# A nanobody interface with a DNA alkylation repair enzyme

## The starting design

The starting design was a 117-residue nanobody that sat against a largely helical surface of a DNA alkylation repair enzyme from Actinomycetes. All structures and binding outcomes described here were computed, and none was measured.

Starting nanobody: QVQLAESGGGLVQPGGSLRLSCSASGGDFDFSLMGWYRQAPGKQRELVASILGRNLGITNYADSVKGRFTISRDNVEKRVYLEMNNLKPEDTAVYYCNANRGYDEYWGQGTQVTVSS

Target, possibly a single domain of the enzyme: MTNSTQEIQQDLEDLSGHTILAVNEKHGDDHSVNLTKLRAVAKQLKKNHPLALELWATGDSNARLLALLIARTKEFSATELDTMLRESRTPKVRDWLVNYHVKNPRTLSSCAGTGSGRWTRM

A model of the two together, with the target as the first chain:
Amino acid sequence: MTNSTQEIQQDLEDLSGHTILAVNEKHGDDHSVNLTKLRAVAKQLKKNHPLALELWATGDSNARLLALLIARTKEFSATELDTMLRESRTPKVRDWLVNYHVKNPRTLSSCAGTGSGRWTRM
Amino acid sequence: QVQLAESGGGLVQPGGSLRLSCSASGGDFDFSLMGWYRQAPGKQRELVASILGRNLGITNYADSVKGRFTISRDNVEKRVYLEMNNLKPEDTAVYYCNANRGYDEYWGQGTQVTVSS
Repeated sequence: MTNSTQEIQQDLEDLSGHTILAVNEKHGDDHSVNLTKLRAVAKQLKKNHPLALELWATGDSNARLLALLIARTKEFSATELDTMLRESRTPKVRDWLVNYHVKNPRTLSSCAGTGSGRWTRM
Repeated sequence: QVQLAESGGGLVQPGGSLRLSCSASGGDFDFSLMGWYRQAPGKQRELVASILGRNLGITNYADSVKGRFTISRDNVEKRVYLEMNNLKPEDTAVYYCNANRGYDEYWGQGTQVTVSS
């Protein structure tokens, strides 16, 4: 494990908000970081598939949402995606996993990772 | 009780440099976001530079200062700095230190920067 994973988790904890968590809990989610701030972190980190896998492995929903923003869809194996789907416990994490990585690039079977570009600009 | 104190303001000629410092006291230095805002007479307070995350240190700058100003954070000394180079009369303003901890926001009292020939 690198210091980057631990440092990212600490920064995510610092960004966490009680009000955000309470709102998300009403929807069956447990992430506590504002998604706009999470996307800003992802933009600075850029795509980094090994780090995404490390963040996912923590089990924390903030880290998992961040992992899904910085992961490279083409670098997932089918086995990894299947495992991650089974590990998904909250609606937002599962929704992002499906929409960003399972559904669009793999179902289209083309080089046109066309959906992925517009997700990184939010 | 968190207190932010700015220093380093003053009068400088166009093209000159200043370094602002903001010290934080009265608690842990665990702010998720710190930054500098400025307010010129008759204008609204505007973001100058910010630094997000005590470890990642993700910087953001207003377009008007990009390439001239540098924000940095020192977690050991509990300070945030603004290095201001190639100063212009348009940079004349009161500069405020700002820090966020979760949803709590803290402000310093401000320090005057005047750029005049």

Residues were numbered sequentially along each chain, without an antibody numbering scheme. CDR2 supplied most of the interface. Its Arg54, Asn55 and Leu56 gathered around target Asp11, while Leu56 and Ile58 reached target Val41 on another helix. Binder Ser32, in CDR1, and Leu52 rested against target Leu15, and Tyr103, in CDR3, lay across target Gly17, Thr19 and Ile20. Each round mutated the baseline, the best design up to that point.

## CDR2 beside the acidic helix

Round 1 introduced Gly53Asp in CDR2, where the glycine only grazed target Asp11. Carrying this mutation, the binder was predicted to bind worse than the baseline. It could not be placed reliably, perhaps because a side chain, here an acid beside an acid, was hard to accommodate.

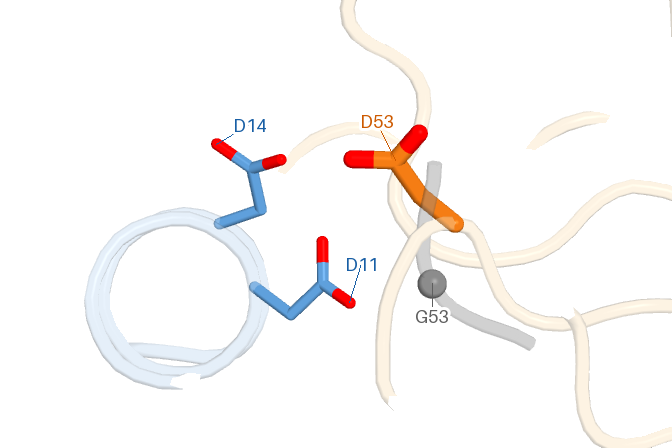
Gly53Asp laid onto the earlier pose near target Asp11 and Asp14, with the old residue gray, the new side chain orange and target residues blue. Each close-up shows one of several predicted models, with close polar atoms joined by dashes; a bond that most other predictions lack is treated as absent in the text.

Round 2 tested Arg54Asn. The arginine leaned on target Gln10, formed a salt bridge with Asp14 and hydrogen-bonded through its backbone to Asp11. The mutation seemed unfavorable to predicted binding. No dependable pose emerged, plausibly because a short, neutral amide could not replace arginine's charged head.

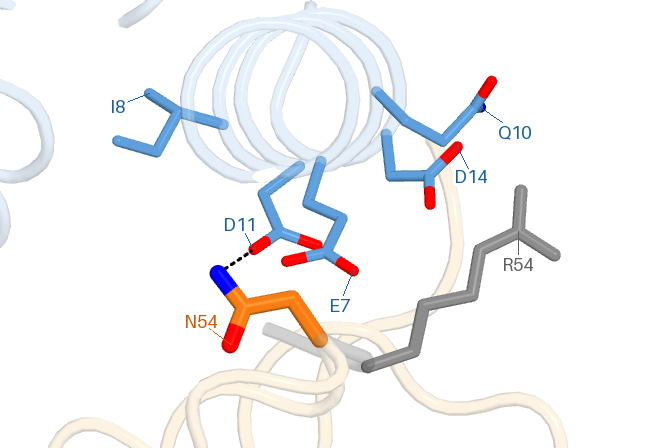
Arg54Asn beside target Gln10, Asp11 and Asp14.

## CDR3 and the base of CDR2

Round 3 made Gly102Glu in CDR3, at a residue in faint contact with target Asp14 and Ser16. Predicted binding under this mutation was improved, and the variant became the baseline. The glutamate held no persistent contact with the target, so the contacts left the gain unexplained.

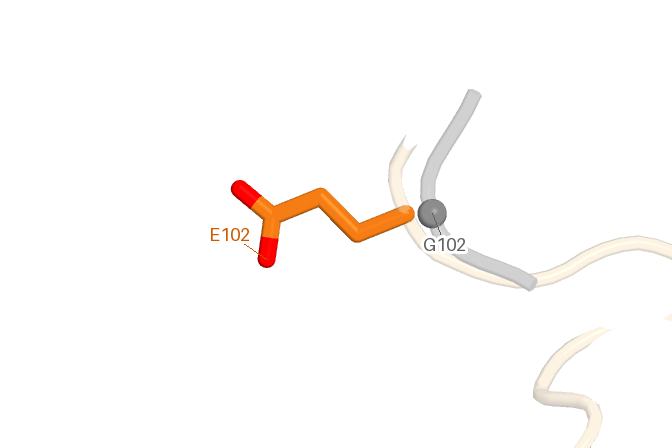
Gly102Glu, with the old binder laid onto the new pose and no target residue close enough to be drawn.

Round 4 applied Ser50Asp to a CDR2 residue with no lasting target contact. In the model, it likely left complex formation unaffected, and it was not kept. The aspartate also stayed clear of the target, although binder Ser32 regained contact with target Leu15.

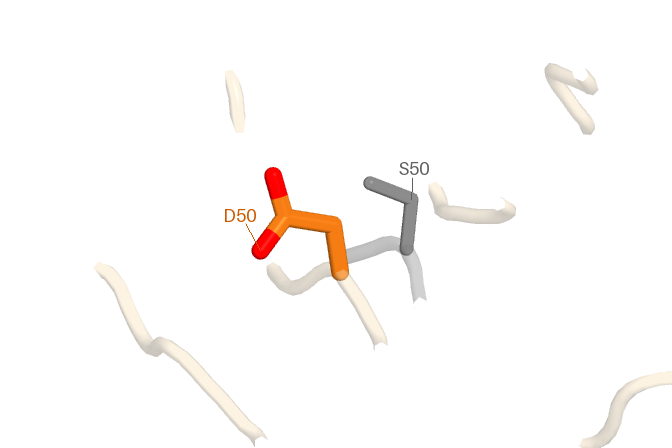
Ser50Asp, with no target residue near enough to appear.

## The tip and flanks of CDR2

Round 5 evaluated Asn55Thr. The asparagine lay against target Glu7 and Asp11 and hydrogen-bonded to Gln10, Asp11 and the Glu7 backbone. The resulting binder was predicted to be far looser than the baseline. Its position was uncertain, and threonine's branching next to the backbone may have distorted the loop.

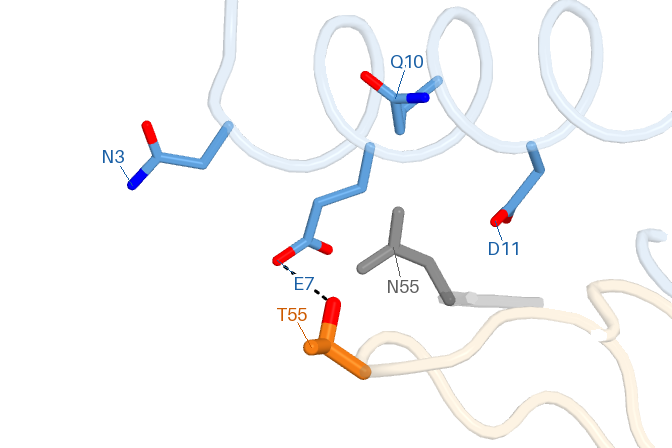
Asn55Thr among target Asn3, Glu7, Gln10 and Asp11.

Round 6 introduced Arg54His, replacing a residue that paired with target Asp14 by charge and bonded through its backbone to Asp11 and Asp14. With histidine, the binder was expected to bind far worse. No convincing pose was found; a shorter, mostly uncharged ring was probably unable to sustain the salt bridge.

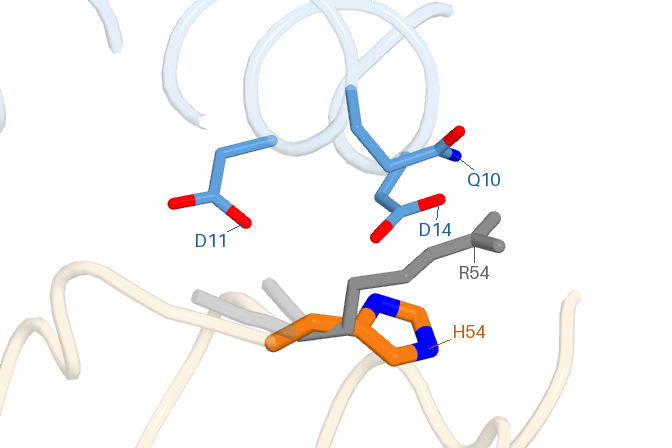
Arg54His near target Gln10, Asp11 and Asp14.

Round 7 tested Asn55Tyr, altering the hydrogen-bonding partner of target Glu7, Gln10 and Asp11. Placed in the baseline, it seemed inconsequential for computed binding and was not retained. Tyr55 lay along those same residues and made backbone hydrogen bonds with target Asn3 and Asp11. The ring's broad surface may have offset the lost amide bonds.

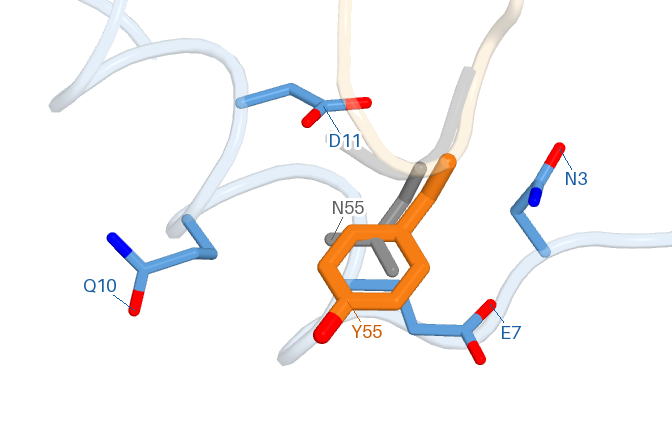
Asn55Tyr alongside target Asn3, Glu7, Gln10 and Asp11.

Round 8 made Gly53Ser, where the glycine brushed target Asp11 and Asp14. Predicted binding was severely impaired. The binder found no reliable placement, and since serine is small and neutral, charge alone was unlikely to explain this position's sensitivity. The loop may have needed glycine's compactness or backbone freedom.

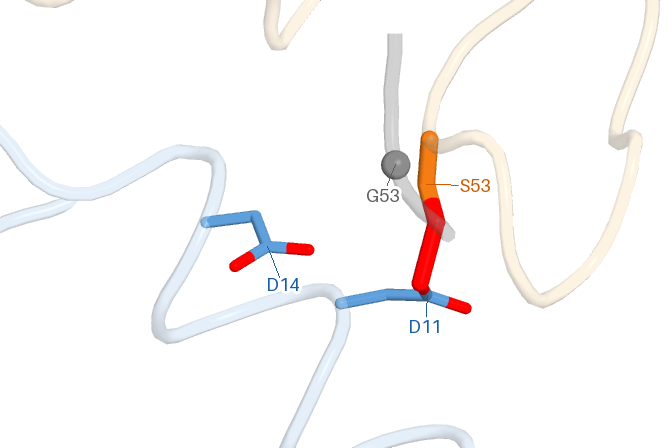
Gly53Ser near target Asp11 and Asp14.

Round 9 applied Leu56Val. The leucine touched target Asp11, Val41 and Leu45, and its backbone bonded to Asp11. The mutation likely disfavored formation of the modelled complex. The pose was unresolved, but valine was presumably too short to fill the space between the helices.

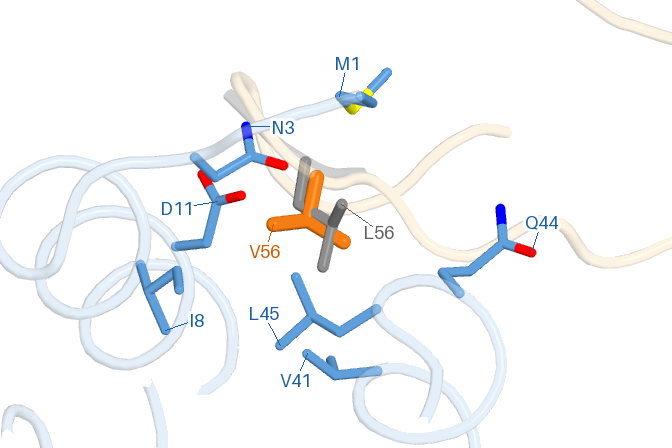
Leu56Val among target residues including Asp11, Val41 and Leu45.

Round 10 evaluated Gly57Asp, at a CDR2 residue that just reached target Gln44. The outcome was a much looser predicted binder. With no trustworthy pose, the cause remained open: either a constrained backbone or the added charge could have been responsible.

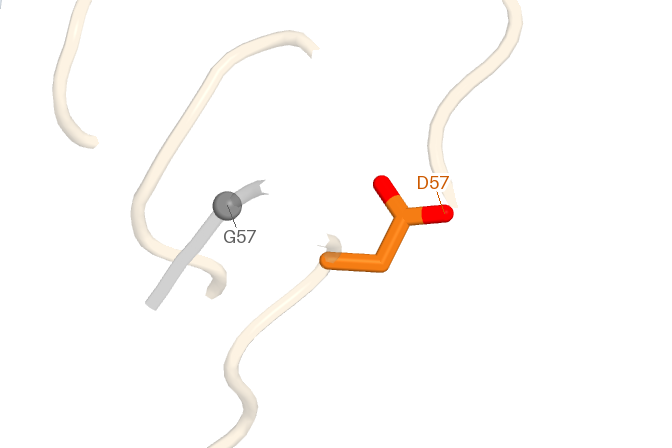
Gly57Asp, with no target residue within drawing range.

## Positions 103 and 50

Round 11 introduced Tyr103Asp in CDR3, where the tyrosine no longer held a steady target contact. Carrying this mutation, the binder was predicted to bind better, and it became the baseline. Asp103 rested on target Gly17 and hydrogen-bonded to both the backbone and side chain of His18. Binder Glu102 also gained contact with target Leu15 and Ser16, and Ser32 with Leu15. A compact hydrogen-bond acceptor apparently suited this site and may have drawn CDR3 closer.

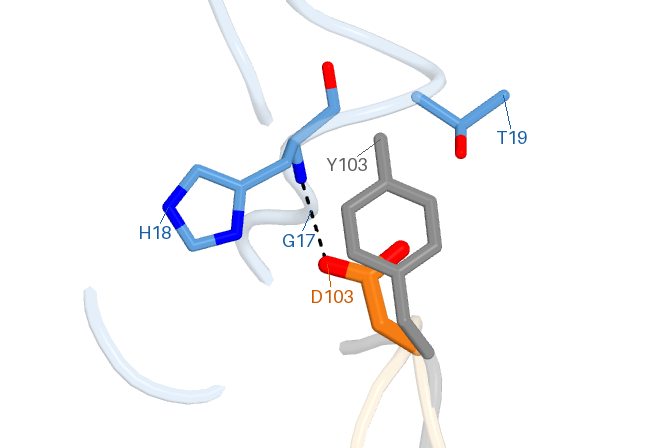
Tyr103Asp near target Gly17, His18 and Thr19, with the old binder laid onto the new pose.

Round 12 tested Ser50Asp in this new background, with the serine still making no regular target contact. It now seemed favorable to predicted binding and was carried forward. Asp50 formed no stable contact either, so any benefit was presumably indirect. The contrast with round 4 suggested a dependence on Asp103.

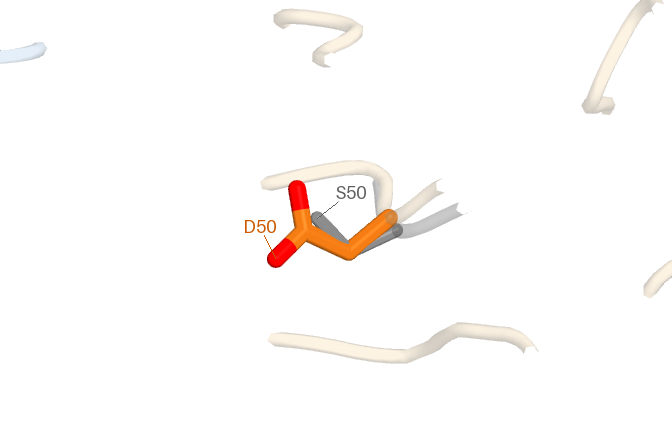
Ser50Asp, with no target residue close enough to be shown.

## CDR2 across the polar and hydrophobic surfaces

Round 13 returned to Asn55Thr. The asparagine now had a backbone hydrogen bond with target Asn3, alongside its bonds to Glu7 and Asp11. Computed binding was greatly impaired. Again no firm pose emerged, consistent with a local intolerance of threonine's shape.

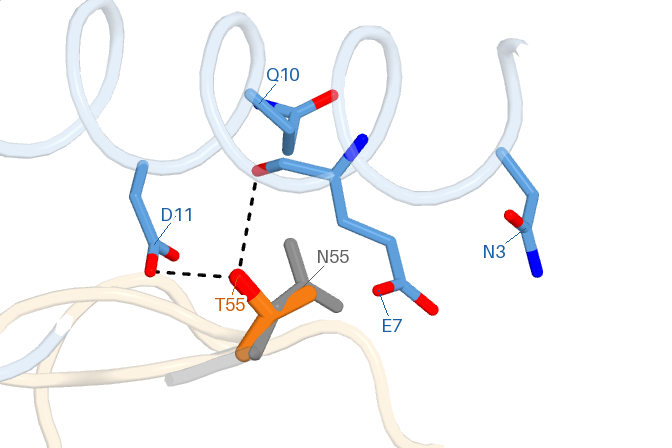
Asn55Thr beside target Asn3, Glu7, Gln10 and Asp11.

Round 14 made Arg54Lys, at the residue contacting target Gln10 and Asp11 and salt-bridged to Asp14. The mutation was predicted to disfavor complex formation strongly. The binder could not be positioned with confidence even though its charge was conserved. Arginine's reach and flat guanidinium group, which can grip both oxygens of a carboxylate, therefore appeared to matter.

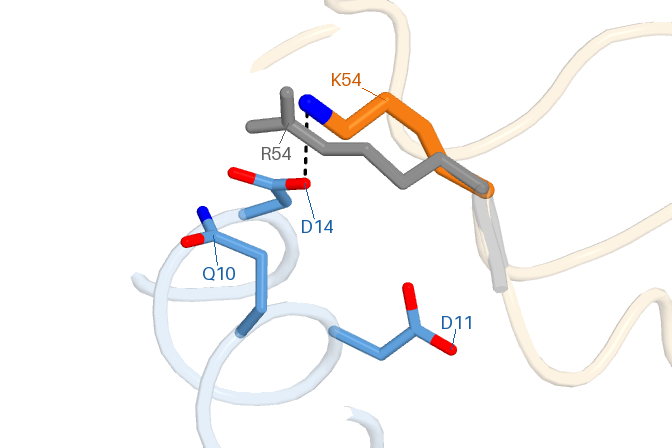
Arg54Lys facing target Gln10, Asp11 and Asp14.

Round 15 evaluated Leu56Lys, where leucine nestled among target Asn3, Asp11 and Val41. The product was expected to be a far looser binder than the baseline. It had no well-defined pose, possibly because a charged group was costly beside Val41 despite the nearby aspartate.

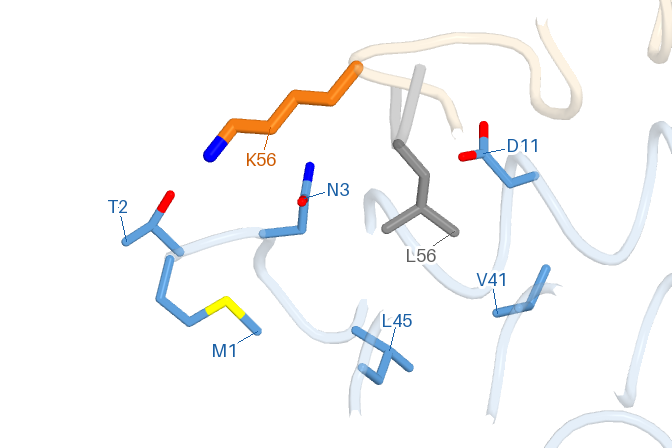
Leu56Lys laid onto the earlier pose near target Asn3, Asp11, Val41 and Leu45.

Round 16 introduced Ile58Val, removing a methyl group from a CDR2 side chain that lay on target Val41 and Gln44. With valine, the binder was predicted to bind far worse. Val58 kept Gln44 but lost Val41, and binder Glu102 lost target Leu15, Ser16 and Ile20. Binder Leu56 gained target Leu45, and Asp103 bonded to target Thr19. The shorter side chain may have let the whole nanobody shift.

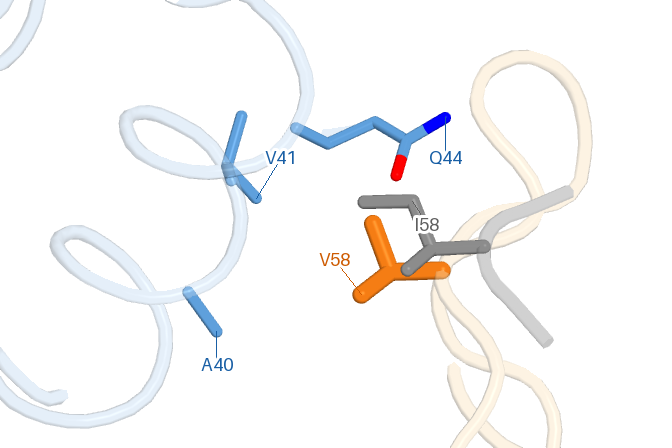
Ile58Val against target Ala40, Val41 and Gln44.

Round 17 retested Gly53Ser, with the glycine lightly touching target Asp11. It seemed highly unfavorable to modelled binding. Ser53 pressed against Asp11, while binder Leu56 lost its packing there and met target Leu45. Binder Glu102 left target Leu15 and Ile20, and Asp103 bonded to target Thr19. Even a small side chain thus appeared to displace its neighbors.

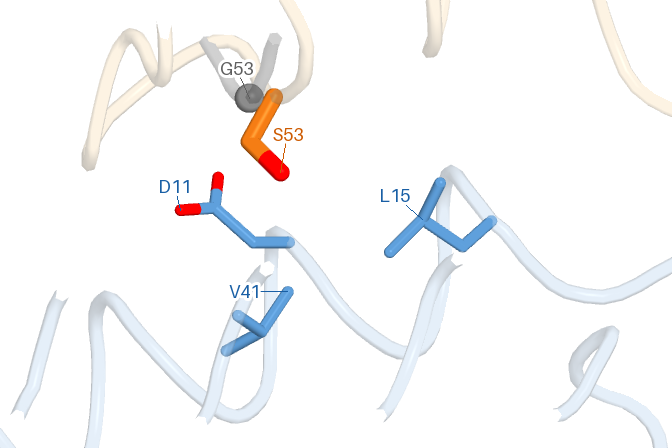
Gly53Ser near target Asp11, Leu15 and Val41.

Round 18 made Leu56Trp at the site bounded by target Asn3, Asp11 and Val41. Predicted binding was sharply impaired. No credible pose was obtained, and the indole was probably too bulky. Together with valine and lysine, this suggested a site selective for both shape and hydrophobicity.

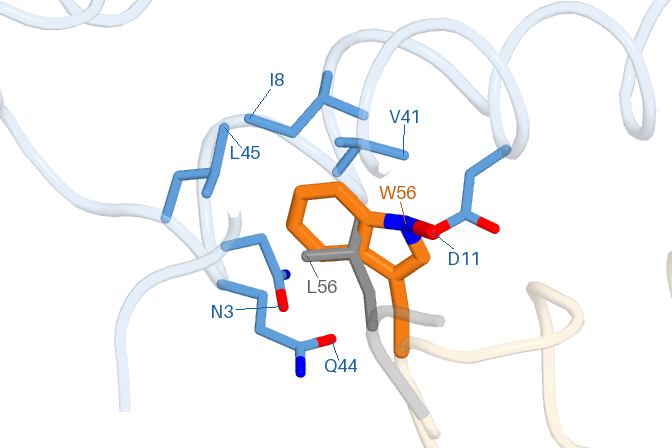
Leu56Trp among target residues including Asn3, Asp11, Val41 and Leu45.

Round 19 revisited Asn55Tyr, replacing the residue bonded to target Asn3, Glu7 and Asp11. In this baseline, it likely disfavored the computed complex. Tyr55 lay along target Glu7, Gln10 and Asp11 but kept only the backbone bond to Asp11. Binder Leu52 lost target Lys37, and Glu102 lost target Ile20 and its hydrogen bond to Asn34. The ring, tolerated earlier, may have conflicted with the way CDR3 now sat.

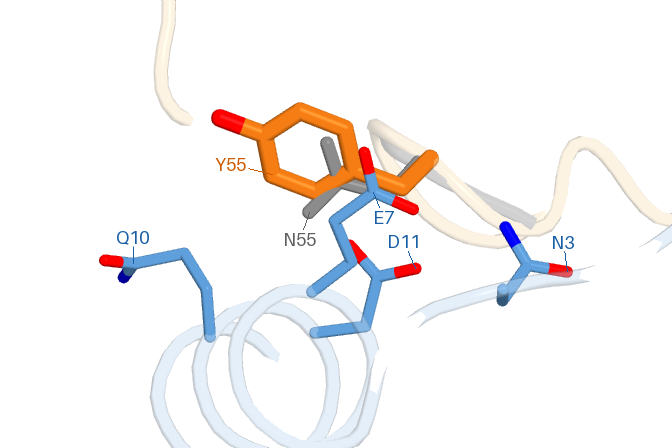
Asn55Tyr near target Asn3, Glu7, Gln10 and Asp11.

## The resulting interface

The best design came from round 12 and combined Gly102Glu, Tyr103Asp and Ser50Asp. It was predicted to bind far better than the start, although confidence in its interface was only moderate.

Final nanobody: QVQLAESGGGLVQPGGSLRLSCSASGGDFDFSLMGWYRQAPGKQRELVADILGRNLGITNYADSVKGRFTISRDNVEKRVYLEMNNLKPEDTAVYYCNANREDDEYWGQGTQVTVSS

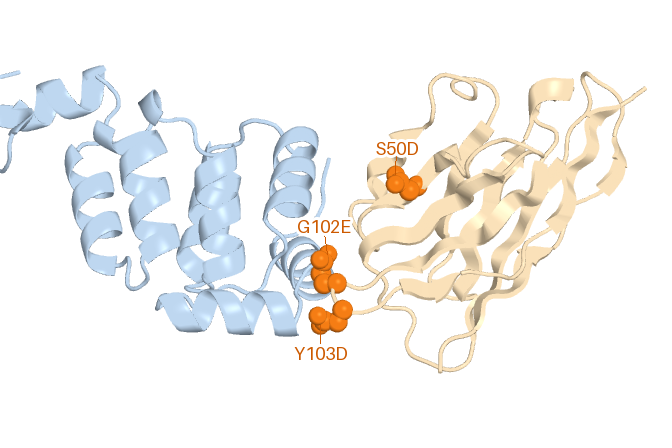
The whole final complex, with the target pale blue, the binder pale orange and the side chains that differ from the start as orange spheres.

The predictions favored preserving the CDR2 segment around target Asp11. Binder position 54 called for arginine, salt-bridged to target Asp14, and position 55 was best served by asparagine, hydrogen-bonded to target Glu7 and Asp11. Leucine at 56 and isoleucine at 58 provided hydrophobic side chains of suitable reach for target Val41, while glycine was preferred at 53 and 57. Binder Ser32 and Leu52 also touched the target but were never varied.

In CDR3, the predictions favored acids. Binder Glu102 ultimately lay against target Leu15, Ser16, Gly17 and Ile20, with a hydrogen bond to Asn34 and a salt bridge to Lys37, while Asp103 bonded to target His18. Aspartate at binder position 50 helped only once both were present, and without steady target contact.

The modelled results argued against adding side chains at binder positions 53 and 57, replacing Arg54 even with lysine, placing threonine or, in the final background, tyrosine at 55, shortening Ile58, or making Leu56 smaller, bulkier or charged.